User: The target is a probable ECF sigma factor from Lentisphaera: MSQNTRYTLLKKLQNDSSEKNWEEFVQYYSPYIFVIIRRFNVGAHDSEELLQDVLVKIWKNISKFDAQKYECRFRTWLGVMIRNTVFNFFKSKASRNSRSNVNYDDIIGKLELMTEAEVNIISEREWKNHIAKLAWEKLKASFSEQTQKVFEESIKSDISNAELATKFAISESSVRVFKMRVRKAMHKEIIRLNSELET
The starting nanobody, numbered sequentially along its chain, is: QVQLAETGGGLVQPGGARTLSCAASESVSKFNYLGWYRQAPGKPRELVAEINWLGVKMYGDSLKGRFTISRDNAANTVNLQMNNLAPEDTALYYCNALLSTPNRPGEYWGQGTQVTVSS

This is the structural model for those sequences.
């Protein structure tokens, strides 16, 4: 909550396009951008090249983003830019050389018809996963190894607290306490990260 | 370097079942996404199944609910259970992992394992 008095990462970059602010943006957003590229880049071809192309487009256009004017979140604006970049990539690849024997027409058609609402659903789903993982990587060293392993096991499958208790040779009550401590800290950190990384 | 190794491919009769397994060189709990893609001759590689770090599963539209993905921390694998296999499921199946951290954004692929469905 004390960080609510700071400019968000987006606002810092919009106000000052210094190398420092750009590198901070790339640090937090490029992993997310890479995932979104893959959601549109079926088959995962040339994903590093597409990432660089998207980063250049963000650099050129970030000052133009205005949530009030466009009535959308930054992540939706970004998702549409990424979809268009990938669409143009496949269009160019298909028209320039067809020696691969792979037909991209269905992929191109699907991307062309994808609505902004569909882009937003993808963008928000992937953001939730991105932020949760960032929060855990930041927090996990503050917990015992046993607490870390109990939490990590609990998120991977439909494992019950009783099964976790047996696996780690602890009481079910201890399992619930470990999970509660982690989830409380995670909730707080996720709120902080969203406040820092959004407008 | 992250390394992924697929096992469990081979010949299967129509209507049969098969489990593919992918062993990772790093803990499977560290990846943002783990999954399976497939590629048949002349077609783009397509998503079969994926599990994200939170455990949320996603499946390709062409699978009609016949496939199940899971992670196994103890074995350090990501597994694909395939049921009611048909000739159109014949493809090279690839394990895929995304490690999208600030320092090492990266996409990793296995070599692939062939699944062939024939009468």
């Amino acid at each position: 909550m004390s960080q609510n008095t700071r400019y968000t990462l987006l606002k810092k970059l919009q106000n000052d396009s210094s190398e420092k602010n750009w590198e901070e943006f790339v640090q937090y957003y490029s992993p997310y951008i890479f995932v979104i590229i893959r959601r549109f880049n079926v088959g995962a071809h040339d994903s590093e090249e597409l990432l660089q192309d998207v980063l250049v487009k963000i650099w050129k256009n970030i000052s133009k983003f205005d949530a009030q004017k466009y009535e959308c979140r930054f992540r939706t604006w970004l998702g549409v830019m990424i979809r268009n970049t990938v669409f143009n990539f496949f269009k160019s690849k298909a028209s320039r050389n067809s020696r691969s024997n792979v037909n991209y027409d269905d992929i191109i058609g699907k991307l062309e018809l994808m609505t902004e609402a569909e882009v937003n659903i993808i963008s928000e789903r992937e953001w939730k996963n991105h932020i949760a993982k960032l929060a855990w990587e930041k927090l996990k060293a503050s917990f015992s190894e046993q607490t870390q392993k109990v939490f990590e096991e609990s998120i991977k499958s439909d494992i019950s607290n009783a099964e976790l208790a047996t696996k780690f040779a602890i009481s079910e009550s201890s399992v619930r306490v470990f999970k509660m401590r982690v989830r409380k800290a995670m909730h707080k950190e996720i709120i902080r990260l969203n406040s820092e990384l959004e407008t | 370097q992250v390394q992924l190794a697929e096992t469990g491919g081979g010949l299967v009769q129509p209507g049969g079942a098969r489990t593919l397994s992918c062993a990772a060189s790093e803990s499977v709990s560290k990846f943002n996404y783990l999954g399976w893609y497939r590629q048949a001759p002349g077609k783009p590689r397509e998503l079969v199944a994926e599990i994200n770090w939170l455990g949320v599963k996603m499946y390709g539209d062409s699978l009609k609910g016949r496939f199940t993905i899971s992670r196994d921390n103890a074995a350090n694998t990501v597994n694909l259970q395939m049921n009611n296999l048909a000739p159109e499921d014949t493809a090279l199946y690839y394990c895929n992992a995304l490690l999208s951290t600030p320092n090492r954004p990266g996409e990793y692929w296995g070599q692939g394992t062939q699944v062939t469905v024939s009468s």

Reply: Every structure and binding outcome here comes from computation, not from experiment.

User: In the binder's CDR3, L98 rests against target F34 and R38, and P102 against target Q27. Does L98->F + P102->Y strengthen binding?

Reply: No, predicted binding stays about the same, so the starting design remains the running best. F98 meets target P31, F34 and V35 but leaves R38, while Y102 still touches Q27. One hydrophobic side chain seems to stand in for another at 98.

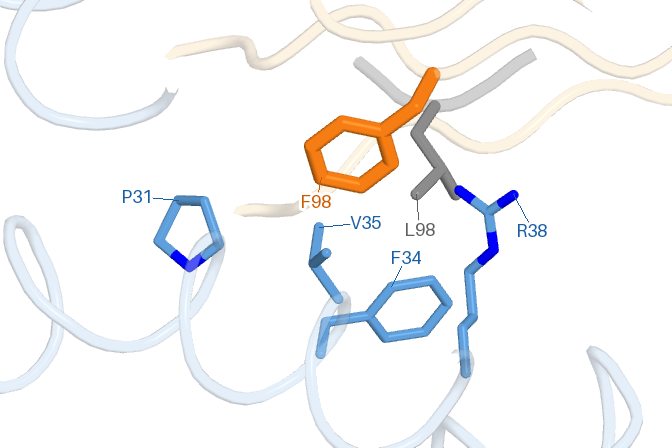
L98->F is shown with the old side chain gray, the new one orange, and target P31, F34, V35 and R38 blue. Dashes in these pictures mark polar contacts in a single prediction; only those that persist from model to model count as bonds in the text.

User: In CDR1, F31 grazes target K133, while Y33 lies against target V35, E126 and N129, hydrogen-bonding to the latter two. Give me a call on F31->Y + Y33->R: keep, cut, or indifferent?

Reply: Cut; predicted binding worsens sharply, and no reliable pose emerges. Arginine may be repelled by nearby target R38 and R39, though either swap could be responsible.

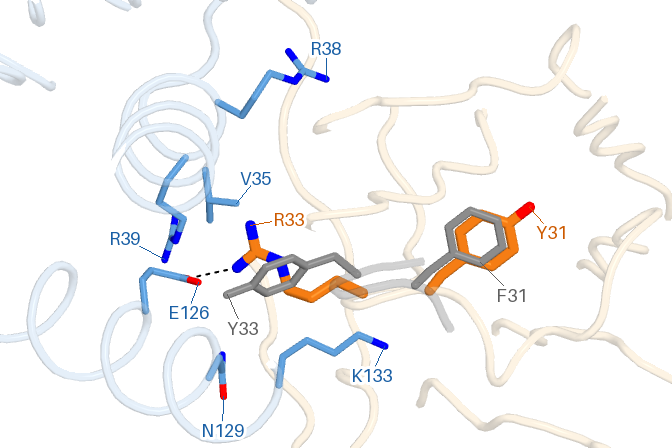
F31->Y + Y33->R is shown with target V35, R38, R39, E126, N129 and K133.

User: W53 in CDR2 nestles among target A132, K133, W136, I155 and M186, and its backbone hydrogen-bonds to N129. Does W53->V leave affinity intact?

Reply: No, predicted affinity drops steeply, and the binder cannot be placed with confidence. Valine is hydrophobic too, but probably far too small to fill the largely nonpolar pocket that the tryptophan rings occupy.

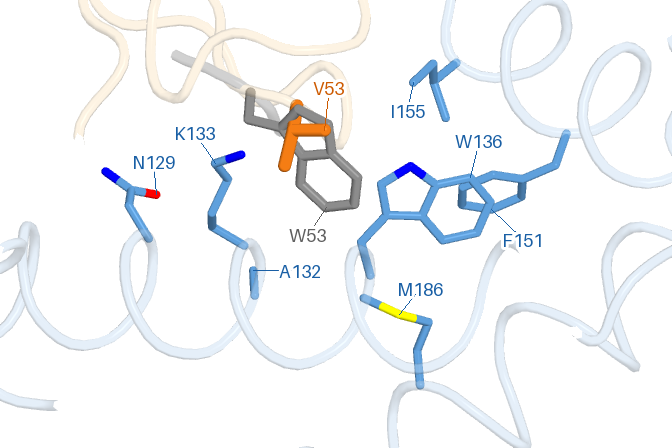
W53->V is shown among target A132, K133, W136, I155 and M186.

User: Also in CDR2, N52 touches and hydrogen-bonds to target N129, and G55 brushes target I155. What's the verdict on N52->R + G55->Q?

Reply: Unfavourable, with much weaker predicted binding. R52 forms a salt bridge with target E126 but sits close to R39 and R125, while Q55 leans on target I155 and K156. Binder N32 and L54 lose their backbone hydrogen bonds to target N129. Charge repulsion or added bulk may be pushing the loops out of position.

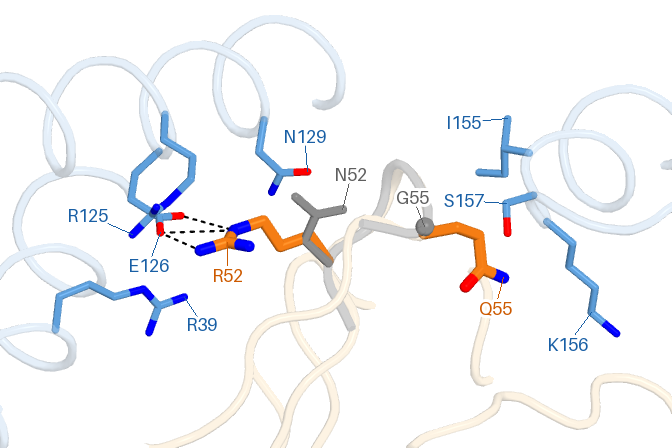
N52->R + G55->Q is shown with target R39, R125, E126, N129, I155 and K156.

User: E107 in CDR3 lies against target F34 and R38, forming a salt bridge with the arginine. Could E107->M cost the binder some of its grip?

Reply: Yes, the modelled grip loosens. M107 touches target F34, R38 and A44, but the salt bridge is gone, and a new one from binder D61 to target K110 doesn't compensate. Target R38 likely needs a polar partner here.

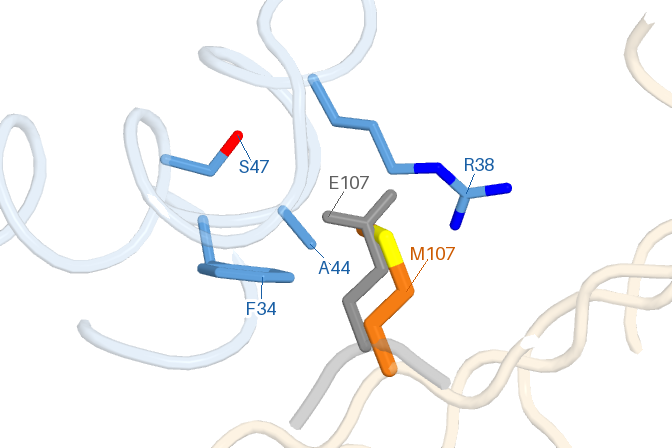
E107->M is shown beside target F34, R38, A44 and S47.

User: M58 in CDR2 leans on target R125. Any binding penalty from M58->K?

Reply: None is predicted, and no bonus either, so the swap is left behind. K58 finds no stable contact, perhaps because target R39 and R125 share its charge. Binder Y33 also loses its hydrogen bond to target N129. Both that bond and the methionine's contact appear dispensable.

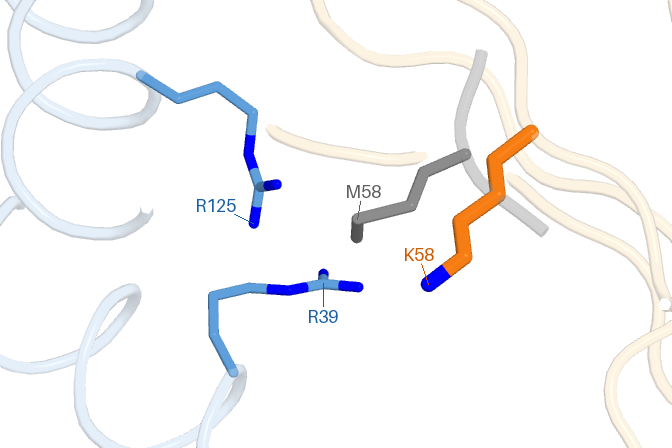
M58->K is shown beside target R39 and R125.

User: Binder Y33 contacts target V35, E126 and N129, and binder L98 contacts target F34 and R38. Does Y33->E + L98->A strengthen binding?

Reply: No, predicted binding gets far weaker, with no dependable pose. Glutamate may be repelled by target E126, and alanine would cover less of F34. This pair doesn't separate the two effects.

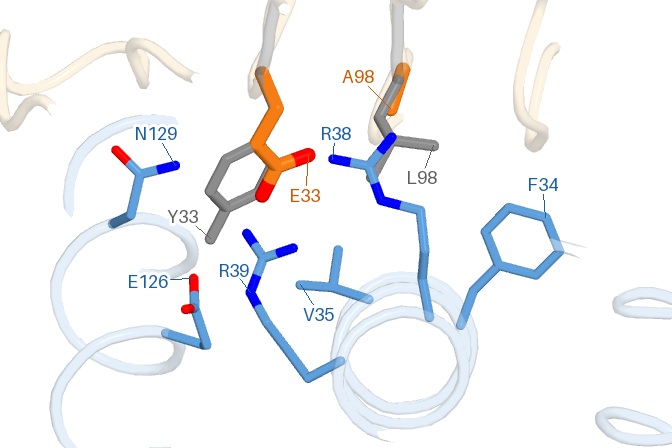
Y33->E + L98->A is laid onto the earlier design's pose, with target F34, V35, R38, E126 and N129.

User: Take binder L98 alone, against target F34 and R38. Is L98->D a keep, a cut, or indifferent?

Reply: Cut; computed binding worsens greatly, and the binder's placement becomes uncertain. Although target R38 offers an opposite charge, aspartate would sit beside nonpolar F34 and V35, where shedding its water is probably costly. That fits the apparent tolerance for phenylalanine here.

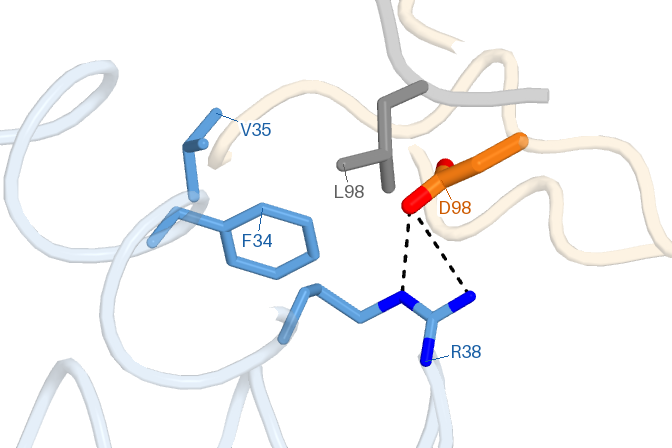
L98->D is shown with target F34, V35 and R38.

User: In CDR1, S29 only skims target E152, while Y33 sits against target V35 and hydrogen-bonds to E126 and N129. Does S29->D + Y33->D leave affinity intact?

Reply: No, expected affinity drops a long way, and there is no trustworthy pose to inspect. Each aspartate would land near a target glutamate, so repulsion is plausible at either site.

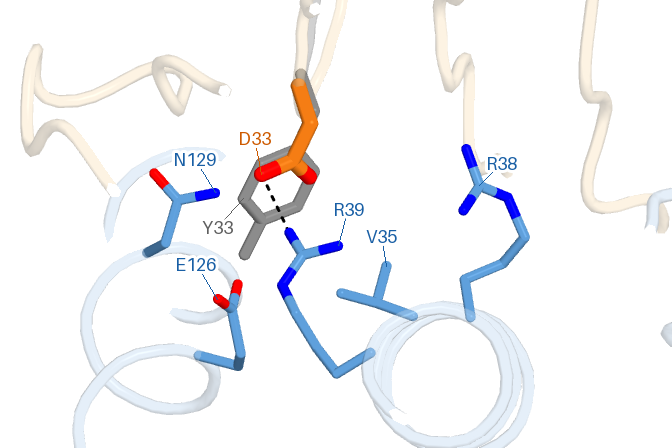
Y33->D is shown with target V35, R38, R39, E126 and N129.

User: The backbone of K30 in CDR1 hydrogen-bonds to target K133, and binder W53 fills the pocket by target W136. What's the verdict on K30->W + W53->Q?

Reply: Unfavourable, with far weaker predicted binding and no settled pose. Losing the rings at 53 could be enough, as the valine variant suggests, so the effect of W30 remains unknown.

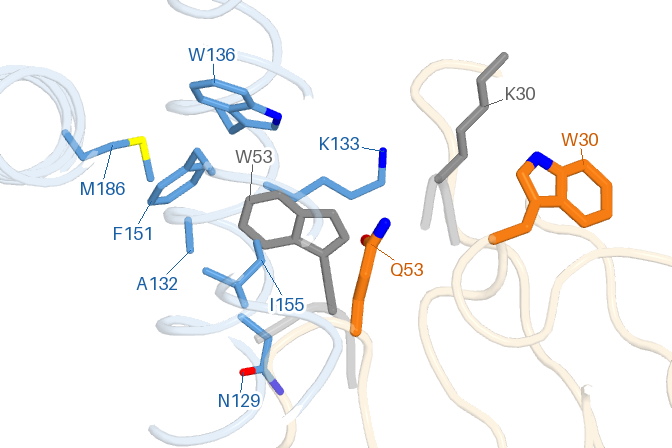
K30->W + W53->Q is shown with target N129, A132, K133, W136, I155 and M186.

User: Could Y33->Q alone, replacing the binder tyrosine that meets target V35, E126 and N129, cost some grip?

Reply: No, the modelled grip stays about as before, and the starting design is still the running best. Q33 makes only faint contact with target V35, R39 and E126, so the ring seems unnecessary. Charge may better explain the results with arginine, glutamate and aspartate here, though each came with another swap.

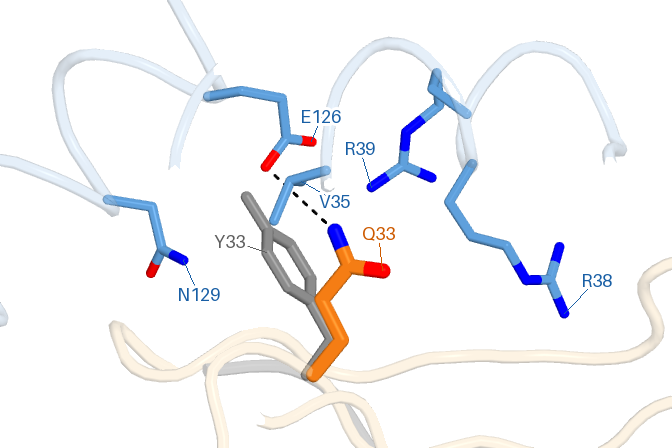
Y33->Q is shown near target V35, R39, E126 and N129.

User: Back to binder E107, with its contact on target F34 and its salt bridge to R38. Any binding penalty from E107->Q?

Reply: None; it's a predicted bonus, and this variant becomes the running best. Q107 hydrogen-bonds to target R38 and touches F34 and A44. Elsewhere, binder W53 reaches target F151, M58 shifts to target R39, and D61 pairs with target K110, while N52 loses its hydrogen bond to target N129. The R39 and K110 contacts also appear with methionine at 107, so keeping a polar link to R38 may be what sets glutamine apart.

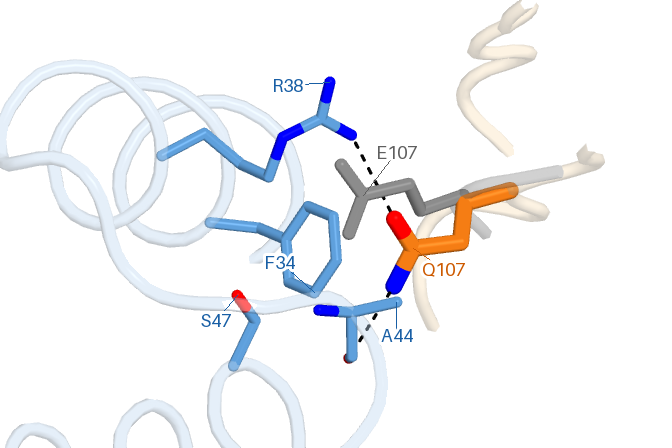
E107->Q is shown beside target F34, R38, A44 and S47.

User: With Q107 in place, binder M58 rests on target R39, and N103 in CDR3 just grazes target S30. Does M58->L + N103->G strengthen binding?

Reply: Yes, it strengthens predicted binding, and both swaps join the running best. L58 lies against target R39 and R125, G103 makes a backbone-to-backbone hydrogen bond with target Q27, and binder L98 picks up target R38. Leucine may suit the arginines' hydrocarbon stems, and glycine's flexibility may let the loop approach more closely, but neither can be credited alone.

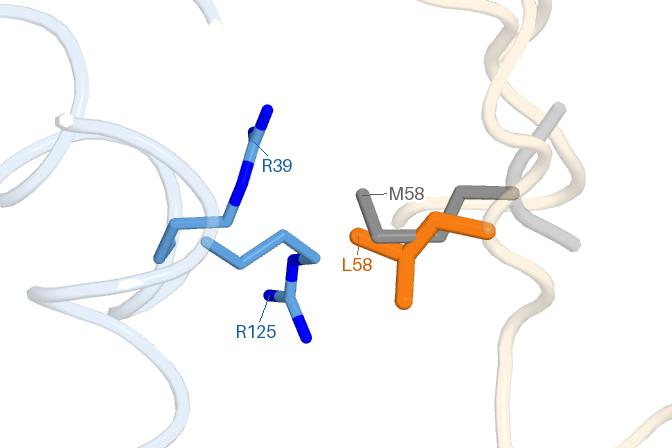
M58->L is shown beside target R39 and R125.

User: In that design, binder P102 touches target Q27, and binder Q107 touches target F34 and A44. Give me a call on P102->K + Q107->D: keep, cut, or indifferent?

Reply: Keep; predicted binding improves, making this the running best. K102 stretches across target Q27, Y28 and L134. D107 gives up target A44 but keeps F34 and restores a salt bridge to R38. Binder V28, Y37 and T101 gain contacts with target K156, R38 and E137 respectively, while L98 leaves R38. The gain could come from lysine's reach, aspartate's charge pairing, or both.

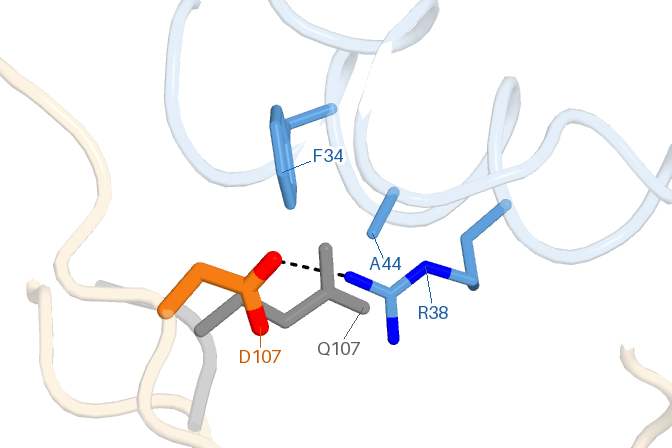
Q107->D is shown with target F34, R38 and A44.

User: Binder W53 now sits among target A132, K133, W136, F151, I155 and M186, and binder G55 lightly touches I155. Does W53->R + G55->A leave affinity intact?

Reply: No, predicted affinity drops sharply, no reliable pose emerges, and neither swap is kept. Arginine is large, but its charge probably suits this pocket poorly. Alanine at 55 may contribute too.

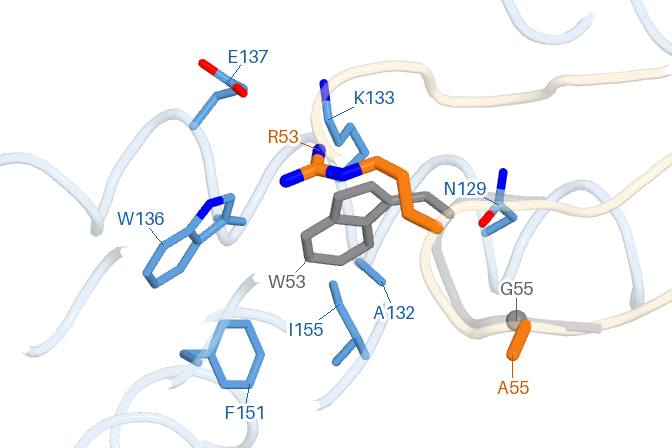
W53->R + G55->A is laid onto the earlier design's pose, with target A132, K133, W136, F151 and I155.

User: Which design comes out best overall?

Reply: The one carrying M58->L + P102->K + N103->G + E107->D. It is predicted to bind far better than the start, with a confidently modelled interface.
Its sequence is: QVQLAETGGGLVQPGGARTLSCAASESVSKFNYLGWYRQAPGKPRELVAEINWLGVKLYGDSLKGRFTISRDNAANTVNLQMNNLAPEDTALYYCNALLSTKGRPGDYWGQGTQVTVSS

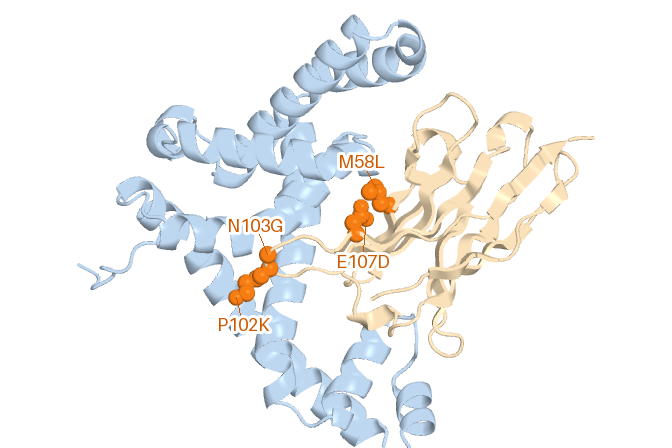
The whole final complex shows the target in pale blue, the binder in pale orange, and the side chains that differ from the start as orange spheres.

User: What does this target want from a binder?

Reply: The predictions favour tryptophan at binder 53, in the pocket around target W136, I155 and M186, with CDR1 and CDR2 backbones hydrogen-bonding to target N129 and K133. They also favour a sizeable hydrophobic residue at binder 98 against target F34, and a polar partner for target R38 at binder 107, such as aspartate or glutamine. Binder L58, K102 and G103 are favoured too, though only on the evidence of paired swaps. Binder 33 accepts tyrosine or glutamine.

On the binder, the predictions argue against giving up W53, placing aspartate at 98, or placing methionine at 107. Less certainly, because those swaps come in pairs, they disfavour a charge at 33 and bulkier residues at 52 and 55.